The starting design is a 90-residue minibinder that lays three strands against a β-sheet of its target, an acyl-CoA thioester hydrolase from Alphaproteobacteria. All structures and effects described here come from computation, not from experiment.

Target sequence: MTAQKPRPKAEPRSAYREFYEMQTRWSDMDIYGHVNNVVYMQYCDAALNRSLIAAGALELNGSTPIGVVARNSTNYFSEISYPDNVVIGVRVEHIGNTSLLWGFGIFKDGEELTAAVSEYVHVYVNRDTRRPVPLTPELRELAERLYVSASVEEL

Starting binder sequence: SNDYIAAAYLKDHDILILLYFEDGKLKEIGIDQPKKPSIIAELGLTEKLENYSVKATVDGDILTLEIYNNGKLVKTVTADLEKNEVLSVR

This is the structural model for those sequences.
């Protein structure tokens, strides 16, 4: 009997809303010649922060709430190595009152399917109190623009 | 600092569960549903959670969260997802 739930799979570019290009660096690789897992998080953080700053949802020297990572996960499907070019696709998978579920597709240049997919739960907090606060209008508008329902699936 | 937030996402129900820790103690739980205010449950736990787990079940409109510390149940929270409110904390 094989009634098992589907395993995670690589995703196409059409599953994402914004895209950010990055180049791998020689220093990104571990001793086995592949980009280290921590570096994937750095790419996703960079893409996310570029989106937030451009939307006015994050002011580096301002008082805008900041997202703290409450959870993350990554699934790997293929490897990336220097000097590959990388494209990070960004979407929002859940919009809460104080939180967002961010989704990232990590694509190797010239490939249609993700080499990895990553998800971050961000809870937005006041910088001083560290207490959760409602999403700002700028952040909510961005999140709605990037929203893709993760629950749509046919059998 | 021992202050942090952990999360669990119930994909089948599109519900995000947020766990707010102060000094290793689970102070409160937030339940986030789309387009609704957070449901906030204060737990009143006095012990630090060192090896914790949370079991979530949804039956109709009722969410039940069971919090374990070292395999022992220490708190049960129930919430009405339709009315968007805490029903009990035990």
């Amino acid at each position: 009997m094989t009634a098992q739930k589907p395993r995670p799979k690589a995703e196409p570019r059409s599953a994402y809303r914004e895209f950010y290009e990055m180049q791998t660096r020689w220093s990104d690789m571990d001793i086995y010649g592949h980009v280290n897992n921590v570096v994937y998080m750095q790419y996703c953080d960079a893409a996310l922060n570029r989106s937030l700053i451009a939307a006015g949802a994050l002011e580096l020297n301002g008082s805008t709430p900041i997202g703290v990572v409450a959870r993350n996960s990554t699934n790997y499907f293929s490897e990336i190595s220097y000097p590959d070019n990388v494209v990070i696709g960004v979407r929002v998978e859940h919009i809460g009152n104080t939180s967002l579920l961010w989704g990232f597709g990590i694509f190797k240049d010239g490939e249609e399917l993700t080499a990895a997919v990553s998800e971050y739960v961000h809870v937005y907090v006041n910088r001083d109190t560290r207490r959760p606060v409602p999403l700002t209008p700028e952040l909510r508008e961005l999140a709605e623009r990037l929203y893709v329902s993760a629950s749509v699936e046919e059998l | 600092s021992n202050d942090y937030i952990a999360a669990a996402y119930l994909k089948d129900h599109d519900i995000l569960i947020l766990l707010y820790f102060e000094d290793g103690k689970l102070k409160e739980i937030g339940i986030d549903q789309p387009k609704k205010p957070s449901i906030i449950a204060e737990l009143g736990l006095t012990e630090k959670l060192e090896n914790y787990s949370v079991k979530a079940t949804v039956d109709g409109d009722i969410l039940t969260l069971e919090i374990y510390n070292n395999g022992k149940l220490v708190k049960t929270v129930t919430a009405d997802l339709e009315k968007n409110e805490v029903l009990s904390v035990r």

On the binder's first strand, A7 forms a backbone hydrogen bond with target A70, while I5, A7 and Y9 cover target A70, H94, L101, V121 and V123. On the second, L16, L18 and Y20 extend this cover to target P132, D14 hydrogen-bonds to target H94, and E22 forms a salt bridge with target R131. Binder D32, on the third strand, meets target G96 and S99, and binder P34 rests against target H94.

The first trial combines A6→G and G30→L. Binder A6, on the first strand, only grazes target A70, and G30, on the third, has no steady contact. Predicted affinity is about the same, so the starting design remains the current lead. L30 just brushes target T98 and P132, and binder E22 loses its salt bridge. Both positions seem peripheral.

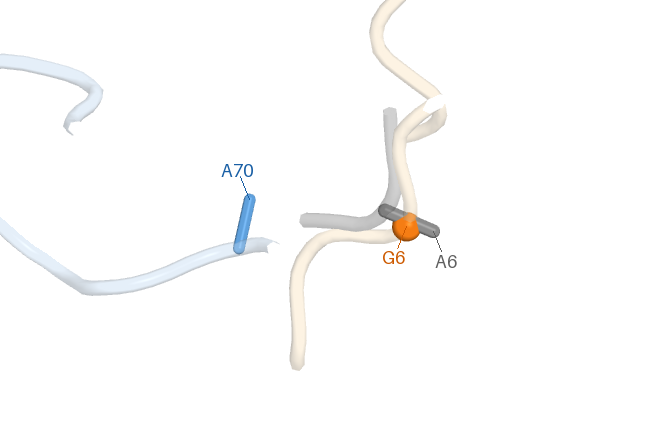
A6→G beside target A70, with the old side chain in gray, the new residue in orange and the target in blue. Only one of the repeated predictions is pictured each time, with dashes for its possible hydrogen bonds; some don't hold up in repeat predictions, and the text doesn't count them.

Y9→V shrinks a first-strand residue whose ring lies against target H94 and L101. The variant is far less likely to bind, by the model, and is dropped. It has no reliable placement on the target, suggesting that this version of the interface depends on the ring's broad contact.

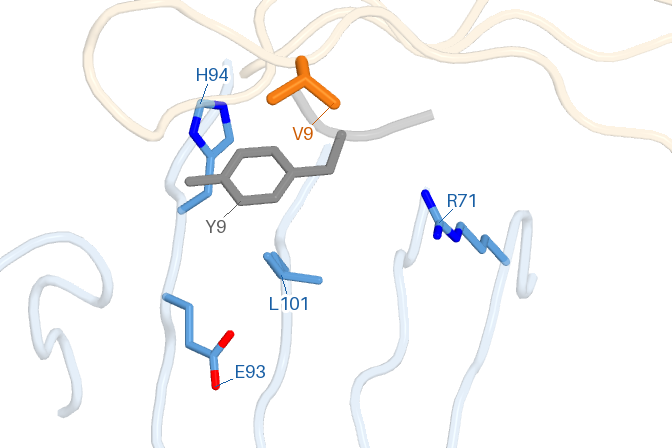
Y9→V laid onto the earlier design's pose, with target R71, E93, H94 and L101.

The next trial pairs I5→V with Y20→M. Binder I5 sits against target A70 and V123, and Y20 against target P132. The pair underperforms in silico and is not kept. No dependable pose emerges; smaller side chains may loosen this end of the interface, but neither change can be blamed alone.

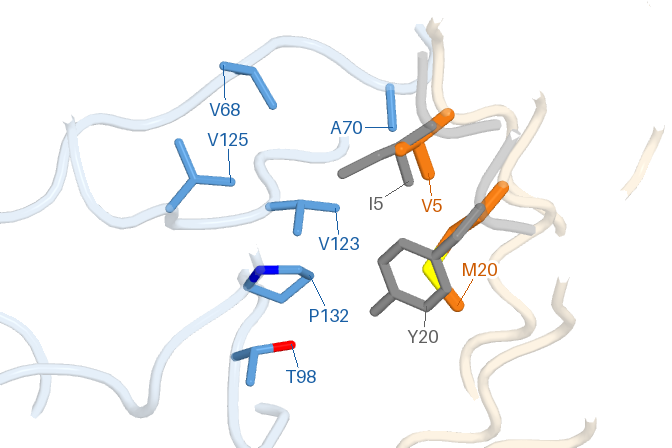
I5→V and Y20→M among target V68, A70, T98, V123, V125 and P132.

K11→T alters a binder loop residue that only skims target A150. The change is expected to hurt, and lysine stays. The variant's position is uncertain, and so faint a contact does not explain the loss.

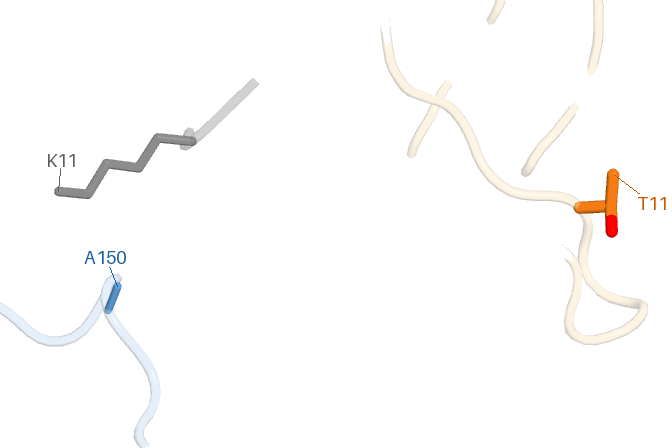
K11→T laid onto the earlier design's pose, near target A150.

D14→N replaces the second-strand carboxylate that hydrogen-bonds to target H94 with a neutral amide. Predicted affinity falls sharply, so aspartate is retained. The model cannot place the variant with confidence. Since the two side chains are nearly the same size, the charge or the hydrogen-bonding pattern probably matters.

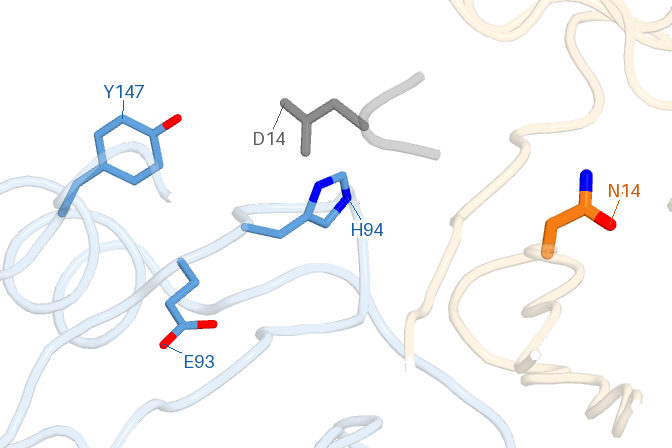
D14→N superimposed on the earlier design's pose, with target E93, H94 and Y147.

A6→G is then tried with L16→V. Binder A6 lightly touches target A70, while L16, on the second strand, contacts target H94 and V121. This variant outperforms the starting design in silico and becomes the current lead, carrying both changes. V16 keeps the H94 contact but gives up V121, and binder E22 loses its salt bridge. Binder D32, meanwhile, gains contact with target N97 and hydrogen bonds to the backbone and side chain of target T98. The reduced bulk may let the binder settle closer to that loop, though this trial alone cannot separate the changes.

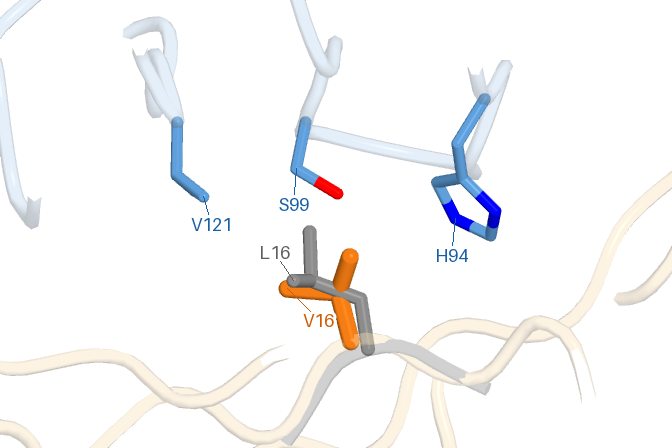
L16→V with target H94, S99 and V121.

K36→Q removes a charge from a binder loop, at a position in marginal contact with target N97. Predicted affinity holds level, and the change is not adopted. Glutamine makes the same glancing contact, so the charge appears to contribute little.

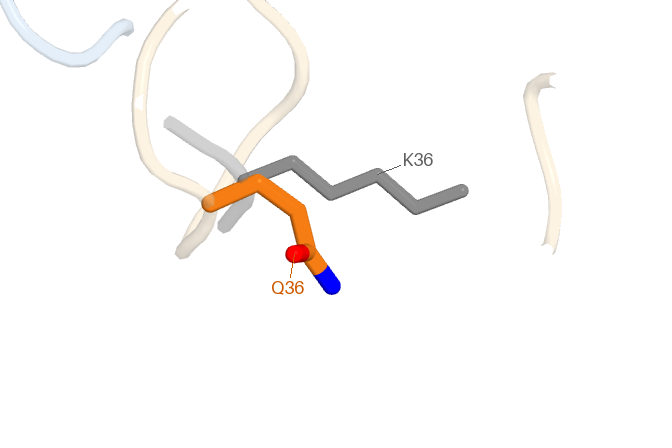
K36→Q, with no target residue close enough to be drawn.

D32→L puts a hydrophobic side chain where binder D32 lies against target G96 and N97, hydrogen-bonding to the backbone of N97 through S99 and the hydroxyls of T98 and S99. It is expected to reduce affinity greatly and is rejected. No convincing pose is found. Leucine's side chain cannot accept hydrogen bonds, so it would likely cover the loop's polar groups without satisfying them.

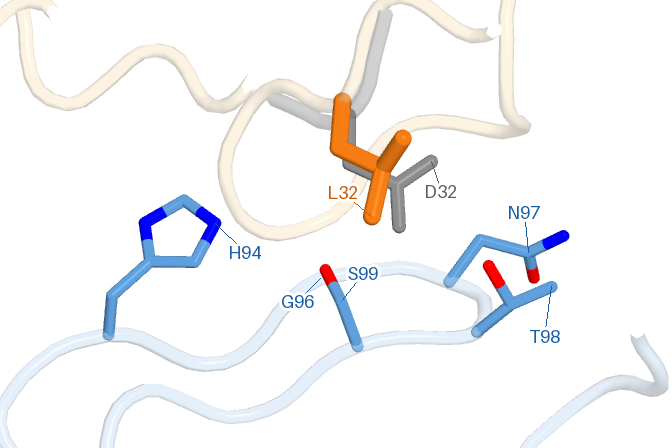
D32→L laid onto the earlier design's pose, with target H94 and G96 through S99.

V16→L restores the original residue where binder V16 touches target H94, leaving G6 in place. The variant underperforms the current lead by a wide margin in silico, and valine stays. Its binding mode is unresolved, but the comparison isolates position 16: with G6 present, the shorter side chain is needed for the predicted gain, perhaps because leucine crowds target H94.

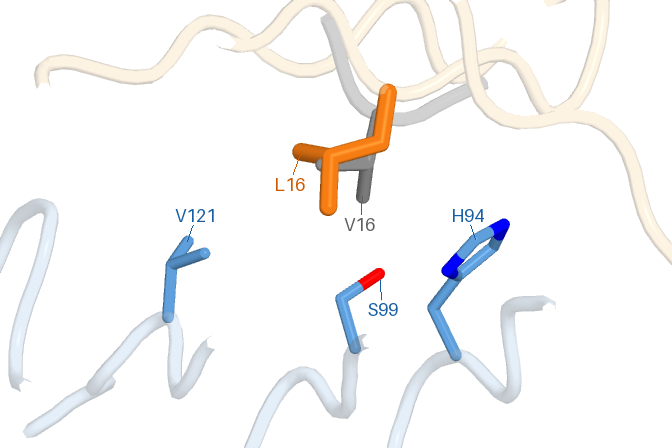
V16→L with target H94, S99 and V121.

A7→D introduces an acid on the first strand, where the alanine methyl nestles against target A70 and V121. Predicted affinity drops steeply, and the change is discarded. There is no trustworthy pose to inspect, but burying a carboxylate against these nonpolar residues is probably costly.

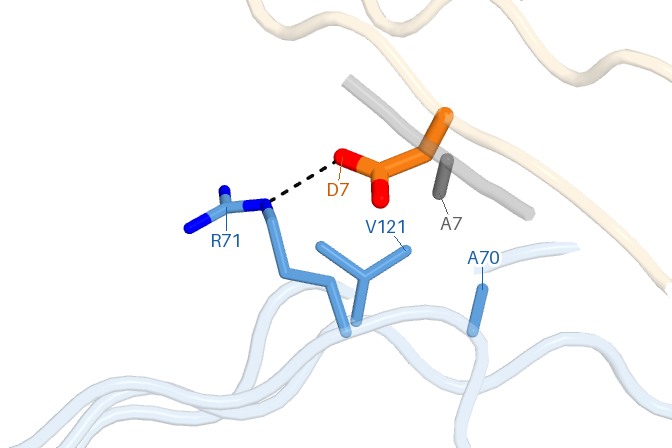
A7→D with target A70, R71 and V121.

A7→K puts a long, positive side chain at the same spot against target A70 and V121. By the model, this variant is also much less likely to bind, and alanine remains. Again no clear placement results. With both charges disfavored, the site seems to call for something small and nonpolar.

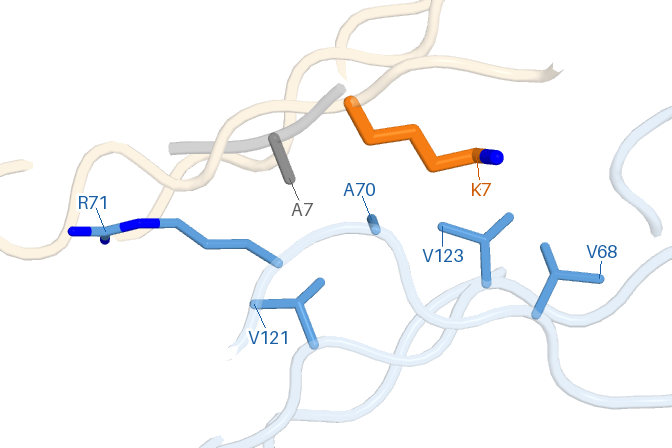
A7→K with target V68, A70, R71, V121 and V123.

Y20→R exchanges the second-strand ring that rests on target P132 for a flexible cation. The change is expected to enhance affinity and joins the current lead. R20 lies near target R131, a like-charge pairing that does not itself explain the gain. Around it, binder I5 shifts from target A70 to P132, and binder E22 takes over from binder E28 as the salt-bridge partner of R131. The benefit may come from this rearrangement.

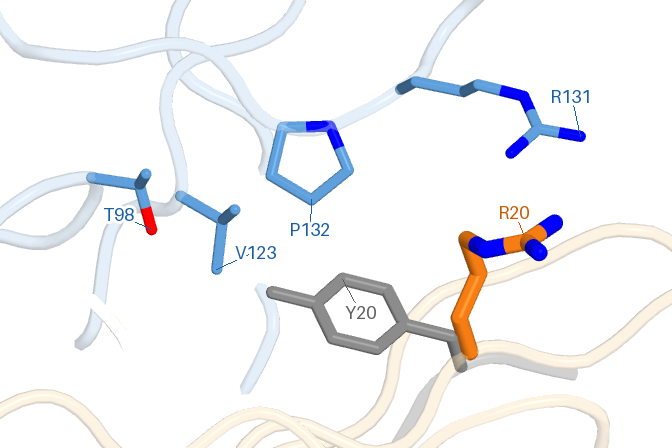
Y20→R with target T98, V123, R131 and P132.

D32→E lengthens by one methylene the binder acid that engages target G96 through S99. Predicted affinity rises, and the variant becomes the current lead. E32 preserves the hydrogen bonds to the target's backbone and hydroxyls and adds close contact with T98, while binder L18 now reaches target S99. The extra length plausibly seats the carboxylate more comfortably, keeping the chemistry that leucine lacks.

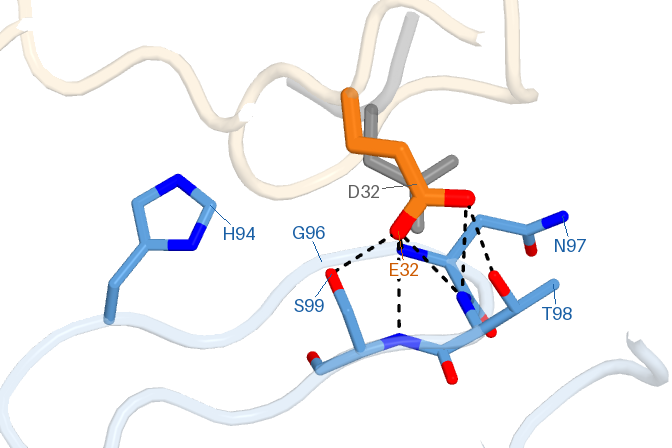
D32→E with target H94, G96, N97, T98 and S99.

G6→D adds an acid at a first-strand position that scarcely meets target A70. The variant performs about the same in silico, so glycine is kept. D6 forms a salt bridge with target R71, but the backbone hydrogen bond between binder A7 and target A70 disappears. The gain and the loss may cancel.

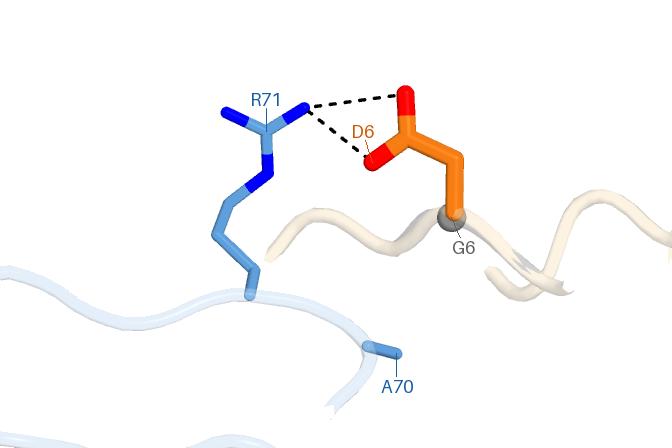
G6→D with target A70 and R71.

Y9→Q and E32→L are made together. Binder Y9 leans on target H94 and L101, and E32 holds the hydrogen-bond network at target N97 through S99. The combination is expected to hurt severely and is set aside. The model settles on no firm pose. Losing the carboxylate is a likely cause, given the earlier leucine at position 32, but the share due to Q9 is unknown.

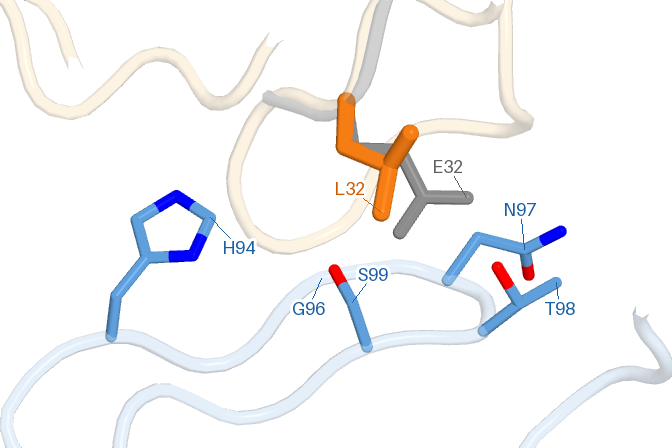
E32→L laid onto the earlier design's pose, with target H94 and G96 through S99.

Another trial joins A7→P with P37→A. Binder A7 bonds to the backbone of target A70 and fits against A70 and V121, whereas loop residue P37 only brushes target N97. Predicted affinity falls a long way, and neither change is kept. P7 loses alanine's contacts and merely grazes target R71, while A37 still brushes N97. Binder I5 also leaves target P132, and binder E22 loses its salt bridge. Proline has no backbone NH for strand pairing, which makes it the likelier cause, although it is not tested alone.

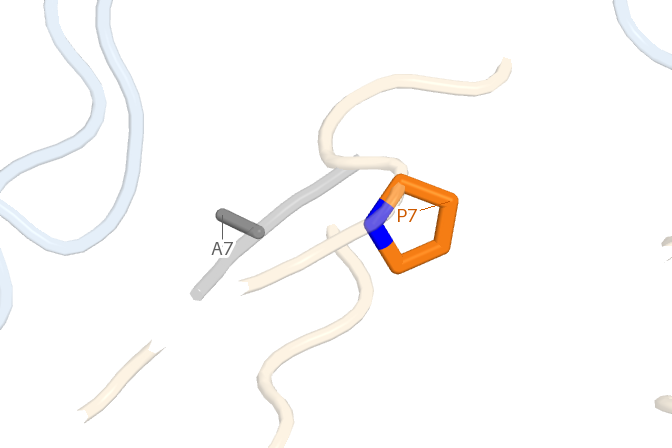
A7→P with the old binder laid onto the new pose and no target residue close enough to be drawn.

Y9→V is now made in a binder carrying G6, V16, R20 and E32, where the tyrosine still contacts target H94 and L101. Here the change is expected to help, and it is carried forward. V9 keeps L101 and releases H94, and binder K11 gains salt bridges with target E93 and E119. The same change is strongly disfavored in the starting design, so its effect depends on the rest of the binder. Possibly a firmer hold on the target's loop makes the ring dispensable, and the smaller valine lets K11 approach the acids.

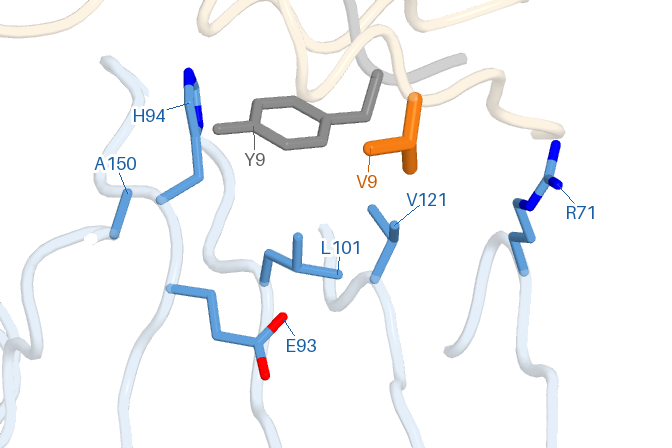
Y9→V with target R71, E93, H94, L101, V121 and A150.

This variant is the best design overall, with A6→G, Y9→V, L16→V, Y20→R and D32→E. It far outperforms the starting design in silico, and its interface is predicted with confidence.

Final binder sequence: SNDYIGAAVLKDHDIVILLRFEDGKLKEIGIEQPKKPSIIAELGLTEKLENYSVKATVDGDILTLEIYNNGKLVKTVTADLEKNEVLSVR

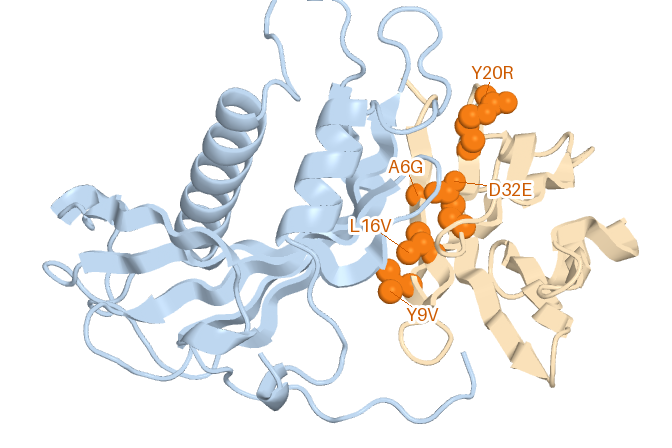
The whole final complex, with the target in pale blue, the binder in pale orange and the side chains that differ from the start as orange spheres.

For this target, the predictions favor compact nonpolar side chains against the sheet and an acid at the loop from G96 to S99. At binder position 32, glutamate does better than aspartate. Binder position 7 suits alanine, with its backbone paired to target A70, and position 14 favors aspartate and position 16 valine, both beside target H94. Binder I5 and L18 cover target V123, and P34 rests on H94, though none of these is tested alone. At the edges, binder K11 pairs with target E93 and E119, and binder E22 with target R131, with arginine preferred to tyrosine at nearby position 20. Valine at binder position 9, against target L101, is favored only in the design that already carries the other changes.

The predictions argue against a charge, and probably proline, at binder position 7, threonine at 11, asparagine at 14, leucine at 16 alongside G6, and leucine at 32. They show no advantage in a salt bridge to target R71 that comes at the cost of the backbone pairing with A70.